# A nanobody against a Bacillota mobilisation domain protein

The target is a bacterial mobilisation domain-containing protein from Bacillota.

Target sequence: MSAKDYELLKKKSAAAGLSANAWLMAQLATNRPVLHWEAETWEAIRFMDEAGREINAIARDFNSGYGTAEQLRRAVHLLGAVYEQLYALRKKGYLHAA

Starting nanobody, numbered sequentially along the chain: EVQLVESGGGLVKPGGSLRLSCAASGFSIRFYLMAWFRQAPGKEREFVSAITSRGSTEYARSVKGRFTISRDNAKNSLYLQMNSLRAEDTAVYYCAASFYFEVPTGEEDYDYWGQGTLVTVSS

Modelled complex:
Amino acid sequence: MSAKDYELLKKKSAAAGLSANAWLMAQLATNRPVLHWEAETWEAIRFMDEAGREINAIARDFNSGYGTAEQLRRAVHLLGAVYEQLYALRKKGYLHAA
Amino acid sequence: EVQLVESGGGLVKPGGSLRLSCAASGFSIRFYLMAWFRQAPGKEREFVSAITSRGSTEYARSVKGRFTISRDNAKNSLYLQMNSLRAEDTAVYYCAASFYFEVPTGEEDYDYWGQGTLVTVSS
Repeated sequence: MSAKDYELLKKKSAAAGLSANAWLMAQLATNRPVLHWEAETWEAIRFMDEAGREINAIARDFNSGYGTAEQLRRAVHLLGAVYEQLYALRKKGYLHAA
Repeated sequence: EVQLVESGGGLVKPGGSLRLSCAASGFSIRFYLMAWFRQAPGKEREFVSAITSRGSTEYARSVKGRFTISRDNAKNSLYLQMNSLRAEDTAVYYCAASFYFEVPTGEEDYDYWGQGTLVTVSS
């Protein structure tokens, strides 16, 4: 971080009544560049999060002795759906590619 | 328990419109290819329309331009808007879900089925 960048950070944090670290953390929490994604990227993340919750519910049933072959088929399908979303994001350049 | 429940069927005159609904429970339709099939008396169940999890749609040639499939993932529901209805559209309409990511047209490739709703197009 340059001396110029540091002076700007101090100025902005002081104006907000925050330490430099607290101001930086607040910027990260309010959609800073790391979190600045197109709407379709956010929809894909929500899609994957919902699929993960369903997979977790199936796993809980299996851990409790209530799992069925039908649930296993759904869990495998959900994993395929998540993989498709990750591939679509990588293809658009939203995720690191090797 | 996985369940698909169709509604909105009824009696309608030729040229009329109906909107079918399919309410899903026990799974989220968001992750599935969803479809409508129909079965007229004495005939085999035939493909009508499908919509993929990503929103791509397919239609049987006989209904293309008259029927519109749509999904509402927040309501966990599938819809079929049927316009310009004809006597030959008379059938029991079934909602179905598939584990395929690309549209299959054979009923053997669909995993979850509803009980059907009757549509009668008659004068």

However plausible, the structures and binding effects described here are computed, not measured.

## Round 1: Phe31 to Leu, Ser53 to Thr

Changing the binder's Phe31 to Leu in CDR1 and Ser53 to Thr in CDR2 gives a predicted gain, and this variant becomes the working design. The starting nanobody has no reliable pose for comparison. Leu31 now nestles among target Phe47, Glu50, Ala51, Glu54 and Leu78, and its backbone hydrogen-bonds to target His77. Thr53 only grazes target Glu84. Leucine plausibly suits its partly hydrophobic hollow, but the two substitutions share the credit.

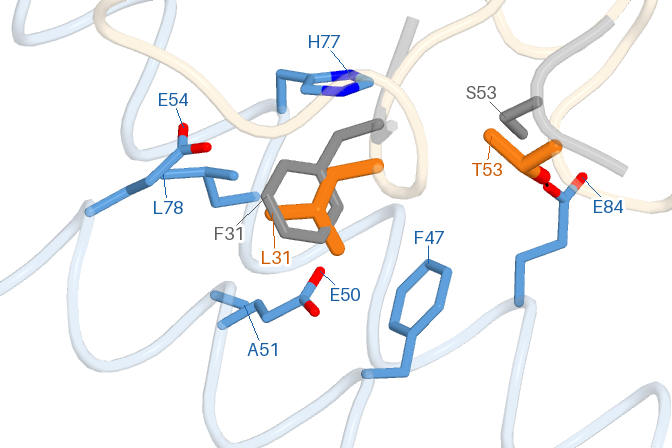
Phe31 to Leu and Ser53 to Thr, with old side chains gray, new ones orange and target residues, including Phe47, Leu78 and Glu84, blue. Here and below, any dashes link polar atoms that lie close in one sampled model; the text goes by what most predictions agree on, which may be fewer bonds.

## Round 2: Tyr100 to Lys

With Tyr100 to Lys in CDR3, predicted affinity increases, and the lysine is kept. Neither side chain makes lasting contact with the target, so the contacts do not explain the gain.

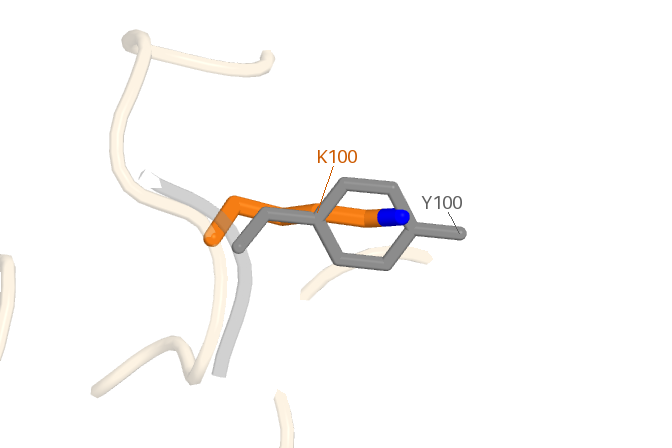
Tyr100 to Lys, with no target residue near enough to draw.

## Round 3: Phe101 to Leu

Phe101 to Leu in CDR3 leaves computed binding about the same and is not adopted. The ring lies across target His77, Gly80, Ala81 and Glu84, whereas leucine keeps only Ala81. The wider aromatic footprint appears dispensable.

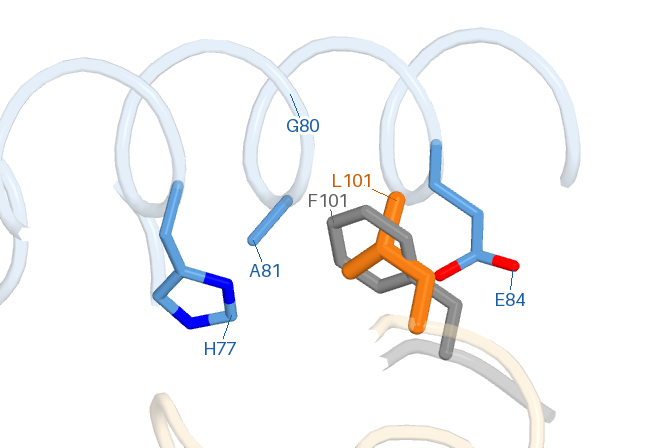
Phe101 to Leu beside target His77, Gly80, Ala81 and Glu84.

## Round 4: Thr52 to Ser, Thr53 to Ser

The CDR2 pair Thr52 to Ser and Thr53 to Ser is computed to be unfavorable, so both threonines stay. Position 52 has no stable target contact in either form. Thr53 rests against target Phe47 in the working design, and serine, lacking the methyl group, loses that contact. This may explain the loss, although position 52 could also affect the loop's shape.

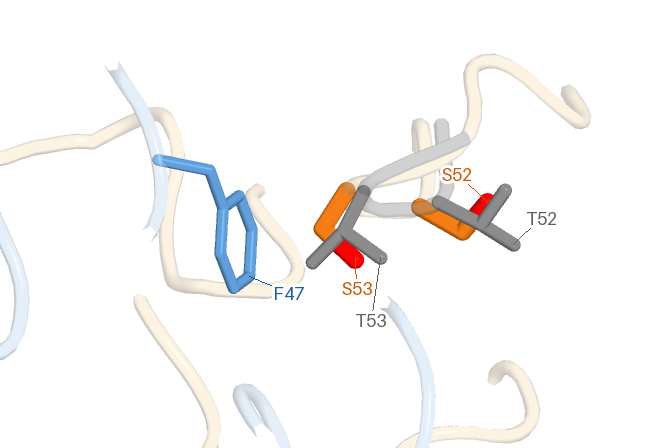
Thr52 to Ser and Thr53 to Ser, shown with target Phe47.

## Round 5: Phe27 to Glu, Tyr112 to Val

A large predicted loss follows Phe27 to Glu in CDR1 and Tyr112 to Val in CDR3, and both are rejected. Phe27 only brushes target Glu54 and Arg74, while Tyr112 packs against and hydrogen-bonds to target Glu70. The variant cannot be placed reliably. Valine has no hydroxyl for that bond, and the new glutamate may be repelled by target Glu54.

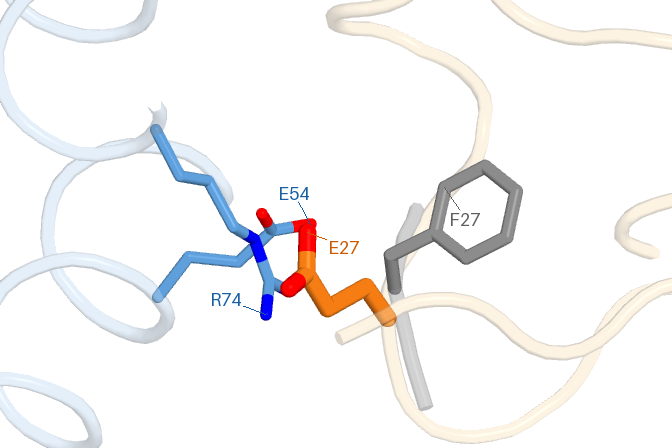
Phe27 to Glu, overlaid on the earlier pose near target Glu54 and Arg74.

## Round 6: Thr57 to Ile, Phe99 to Leu, Phe101 to Leu

When Thr57 to Ile in CDR2 joins Phe99 to Leu and Phe101 to Leu in CDR3, computed binding goes up. All three enter the working design.

Leu99 preserves the packing against target Arg73, Arg74 and His77, along with the backbone hydrogen bond to that histidine. Leu101 keeps target Ala81 and Glu84 but gives up His77 and Gly80, while position 57 has no steady partner before or after. Elsewhere, binder Tyr32 gains packing against target Glu54, and binder Gly26 loses a backbone hydrogen bond to target Arg74. Since Leu101 alone is neutral in round 3, the benefit probably involves the other substitutions or their combination with it.

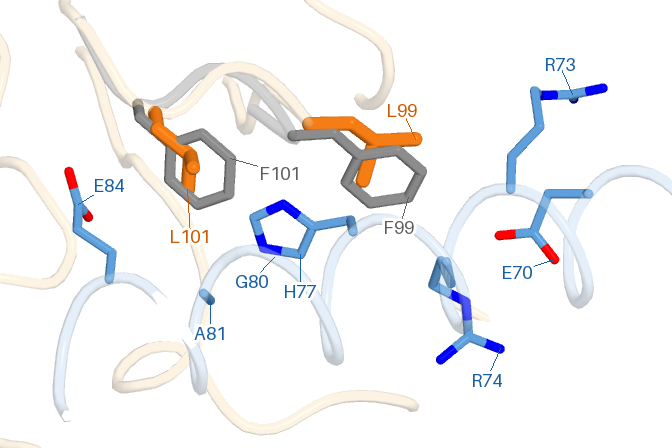
Phe99 to Leu and Phe101 to Leu, with target residues including Arg73, Arg74, His77, Ala81 and Glu84.

## Round 7: Leu101 to Ala

Leu101 to Ala is computed to be strongly unfavorable, and leucine remains. Leu101 covers target Ala81 and Glu84, but with alanine no dependable pose emerges. As both phenylalanine and leucine serve here, a lone methyl group is probably too short to reach the helix.

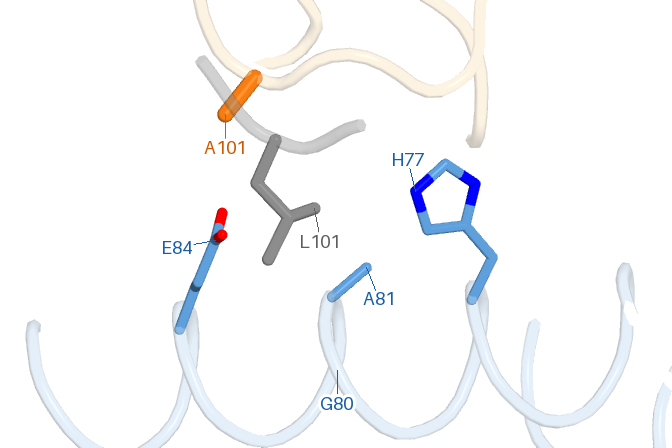
Leu101 to Ala beside target His77, Gly80, Ala81 and Glu84.

## Round 8: Ser28 to Glu, Thr53 to Tyr

With Ser28 to Glu in CDR1 and Thr53 to Tyr in CDR2, predicted affinity decreases sharply, and neither is kept. Glu28 forfeits serine's hydrogen bond to target Glu50 and merely skims target Glu54. Tyr53 retains target Phe47, reaches Ala81 and Gln85, and hydrogen-bonds to Glu84. Binder Arg30 and Arg54 also gain hydrogen bonds, to the target's Glu43 backbone and Gln85 respectively.

More contacts thus need not help. Charge repulsion may outweigh them, since Glu28 sits by an acidic patch and binder Glu102 now approaches target Glu84.

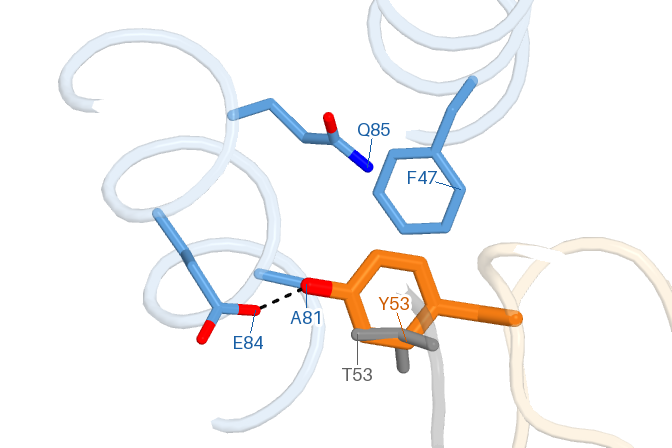
Thr53 to Tyr among target Phe47, Ala81, Glu84 and Gln85.

## Round 9: Leu99 to Ala

Trimming Leu99 to Ala in CDR3 brings a large predicted loss, so the working design stands. Leucine lies against target Arg73, Arg74 and His77, whereas the variant has no trustworthy placement. Alanine could still offer the backbone hydrogen bond to target His77, which suggests that the bulk of leucine or phenylalanine is also needed.

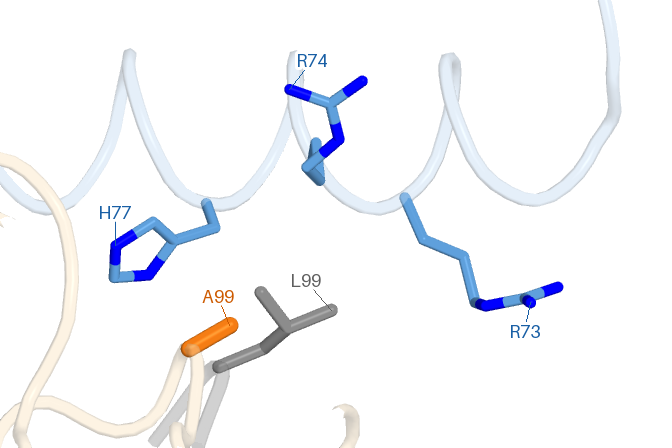
Leu99 to Ala, overlaid on the earlier pose with target Arg73, Arg74 and His77.

## Round 10: Leu31 to Thr, Leu101 to Thr

After Leu31 to Thr and Leu101 to Thr, computed binding goes down steeply, and the pair is discarded. One leucine fills the hollow by target Phe47 and Leu78, and the other covers target Ala81. Without them the pose becomes uncertain. Threonine is probably too short and polar for such packing, though either site could account for the loss.

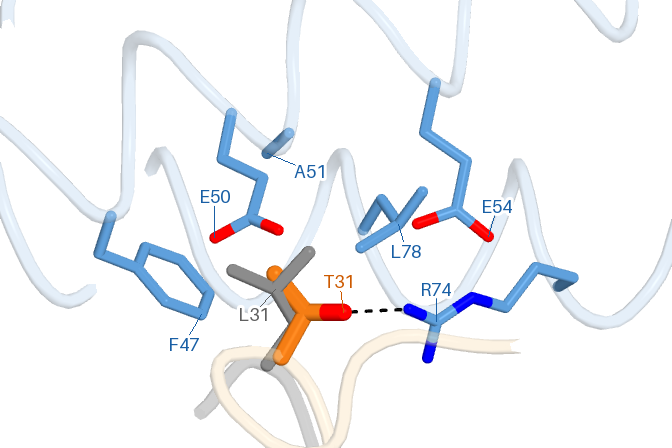
Leu31 to Thr, with target residues including Phe47, Ala51 and Leu78.

## Round 11: Ser28 to Lys

Ser28 to Lys makes no appreciable difference to predicted affinity, and serine is retained. Its hydrogen bond to target Glu50 gives way to glancing contacts with target Glu50 and Glu54. Either that bond matters little, or a positive charge near the two acids compensates.

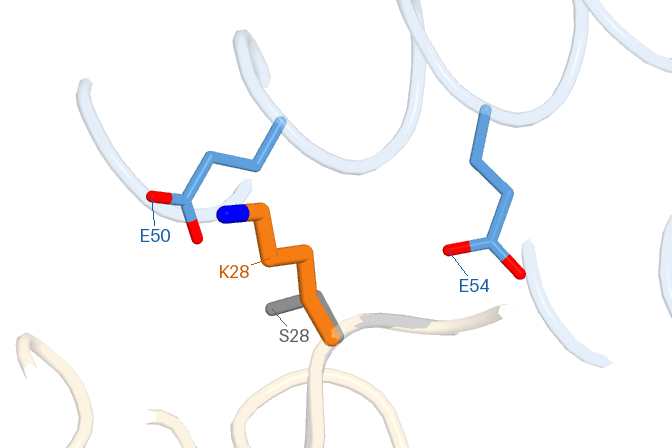
Ser28 to Lys near target Glu50 and Glu54.

## Round 12: Arg30 to Pro, Leu31 to Pro

Arg30 to Pro with Leu31 to Pro in CDR1 is computed to be highly unfavorable and is dropped. Arg30 forms salt bridges with target Glu43 and Glu50 and packs against Phe47 and the like-charged Arg46, while Leu31 occupies the adjacent hollow. The variant finds no convincing pose. The prolines remove both charge and reach, and may also distort the backbone that bonds to target His77.

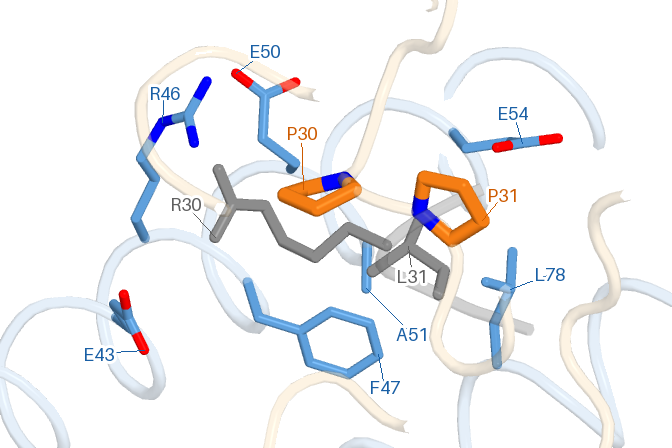
Arg30 to Pro and Leu31 to Pro, with target residues including Glu43, Phe47, Glu50 and Leu78.

## Round 13: Phe27 to Pro, Thr53 to Arg, Tyr112 to Trp

Together, Phe27 to Pro, Thr53 to Arg and Tyr112 to Trp produce a large predicted loss, and none is carried forward. The binder shifts on the target. Arg53 keeps target Phe47 and forms salt bridges with Glu43 and Glu50, Pro27 settles against target Arg74, and Trp112 trades target Glu70 and Arg74 for His77.

Binder Arg54 gains a salt bridge to target Glu43 as binder Arg30 loses its own, and binder Ser28 loses its hydrogen bond to target Glu50. The new ion pairs seem to come at the expense of a better overall arrangement.

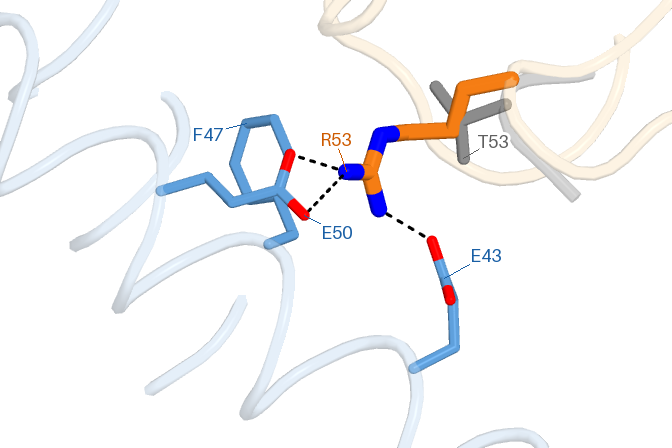
Thr53 to Arg, with the old binder overlaid on the new pose near target Glu43, Phe47 and Glu50.

## Round 14: Arg54 to Lys

On changing binder Arg54 to Lys in CDR2, predicted affinity decreases greatly, so lysine is rejected. Arginine packs against target Glu84, but lysine holds no steady contact, and binder Leu101 also loses target Ala81. Because the charge is unchanged, side-chain shape and packing are the likelier cause.

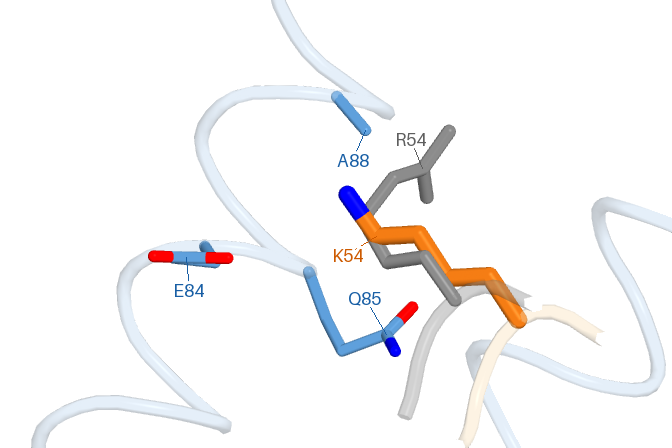
Arg54 to Lys beside target Glu84, Gln85 and Ala88.

## Round 15: Ile29 to Val, Arg54 to Leu

Ile29 to Val in CDR1 with Arg54 to Leu in CDR2 is computed to be favorable, and both join the working design. Leu54 extends the packing from target Glu84 to Gln85 and Ala88. Neighboring Thr53 gains a hydrogen bond to target Glu84 and another, through its backbone, to target Gln85. A compact nonpolar side chain may let CDR2 sit closer to the helix. Position 29 has no lasting contact in either form, but could contribute indirectly.

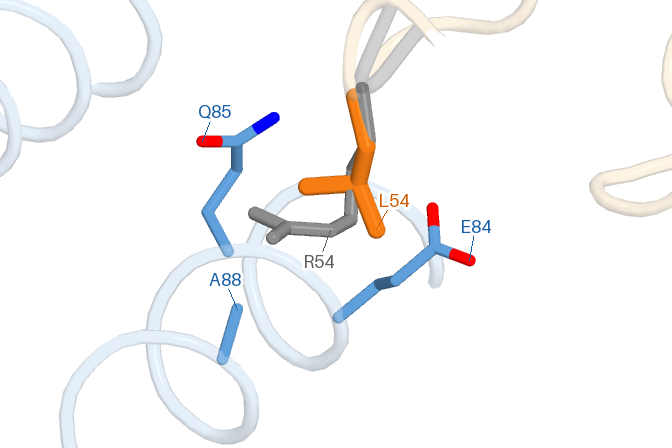
Arg54 to Leu beside target Glu84, Gln85 and Ala88.

## Round 16: Thr53 to Asp, Leu101 to Asn

With Thr53 to Asp and Leu101 to Asn, computed binding goes far down, and the working design is unchanged. Asp53 still touches target Phe47 but loses the hydrogen bonds to Glu84 and Gln85. Asn101 leaves target Ala81 and only grazes His77 and Glu84, while binder Leu54 also slips off that glutamate. An acid near target Glu84 and a polar amide opposite Ala81 are both plausible mismatches.

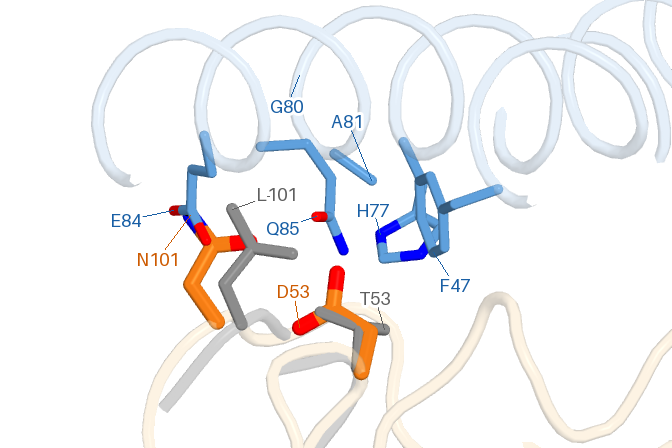
Thr53 to Asp and Leu101 to Asn, with target residues including Phe47, Ala81, Glu84 and Gln85.

## Round 17: Phe27 to Arg, Thr53 to Ser

Phe27 to Arg and Thr53 to Ser cause a large predicted loss and are set aside. No well-defined pose remains. Serine could in principle keep threonine's hydrogen bonds, but lacks the methyl group that probably meets target Phe47. Arg27 may also be repelled by target Arg74, which Phe27 lightly touches. The two effects cannot be separated.

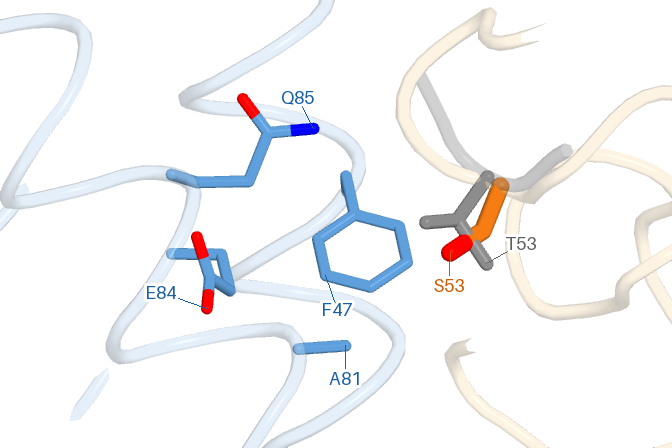
Thr53 to Ser among target Phe47, Ala81, Glu84 and Gln85.

## The resulting design

The design from round 15 is the best overall, with a large predicted gain over the start and an interface modelled with moderate confidence. It carries Ile29 to Val, Phe31 to Leu, Ser53 to Thr, Arg54 to Leu, Thr57 to Ile, Phe99 to Leu, Tyr100 to Lys and Phe101 to Leu.

Final sequence: EVQLVESGGGLVKPGGSLRLSCAASGFSVRLYLMAWFRQAPGKEREFVSAITTLGSIEYARSVKGRFTISRDNAKNSLYLQMNSLRAEDTAVYYCAASLKLEVPTGEEDYDYWGQGTLVTVSS

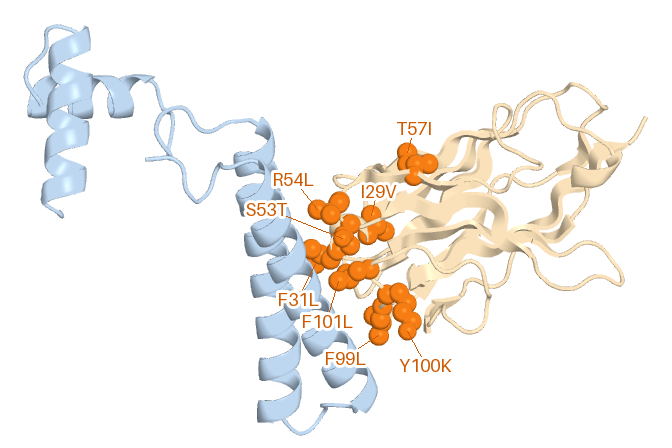
The final complex, with the target pale blue, the binder pale orange and side chains that differ from the start as orange spheres.

## What this target wants from a binder

The predictions favor leucine-sized nonpolar side chains against the target's helices. Binder Leu31 fills the hollow by target Phe47, Ala51 and Leu78. Binder Leu99 lies against target Arg73 and His77, Leu101 against target Ala81 and Glu84, and Leu54 against target Glu84, Gln85 and Ala88. The case for bulk is clearest at positions 99 and 101, where phenylalanine is tolerated and a single alanine causes a large predicted loss.

Around this packing, the models favor well-placed polar groups: binder Arg30 pairs with target Glu43 and Glu50, Tyr32 hydrogen-bonds to target Glu54, and Tyr112 to target Glu70. The binder backbone at positions 31 and 99 bonds to target His77. Threonine at position 53 offers both packing and hydrogen bonding, although its alternatives appear only alongside other substitutions.

The predictions argue against alanine at binder positions 99 and 101 and lysine at 54. Less directly, the combined substitutions warn against polar residues at 31 and 101, prolines in CDR1, replacing Tyr112, and adding acids near the target's glutamates.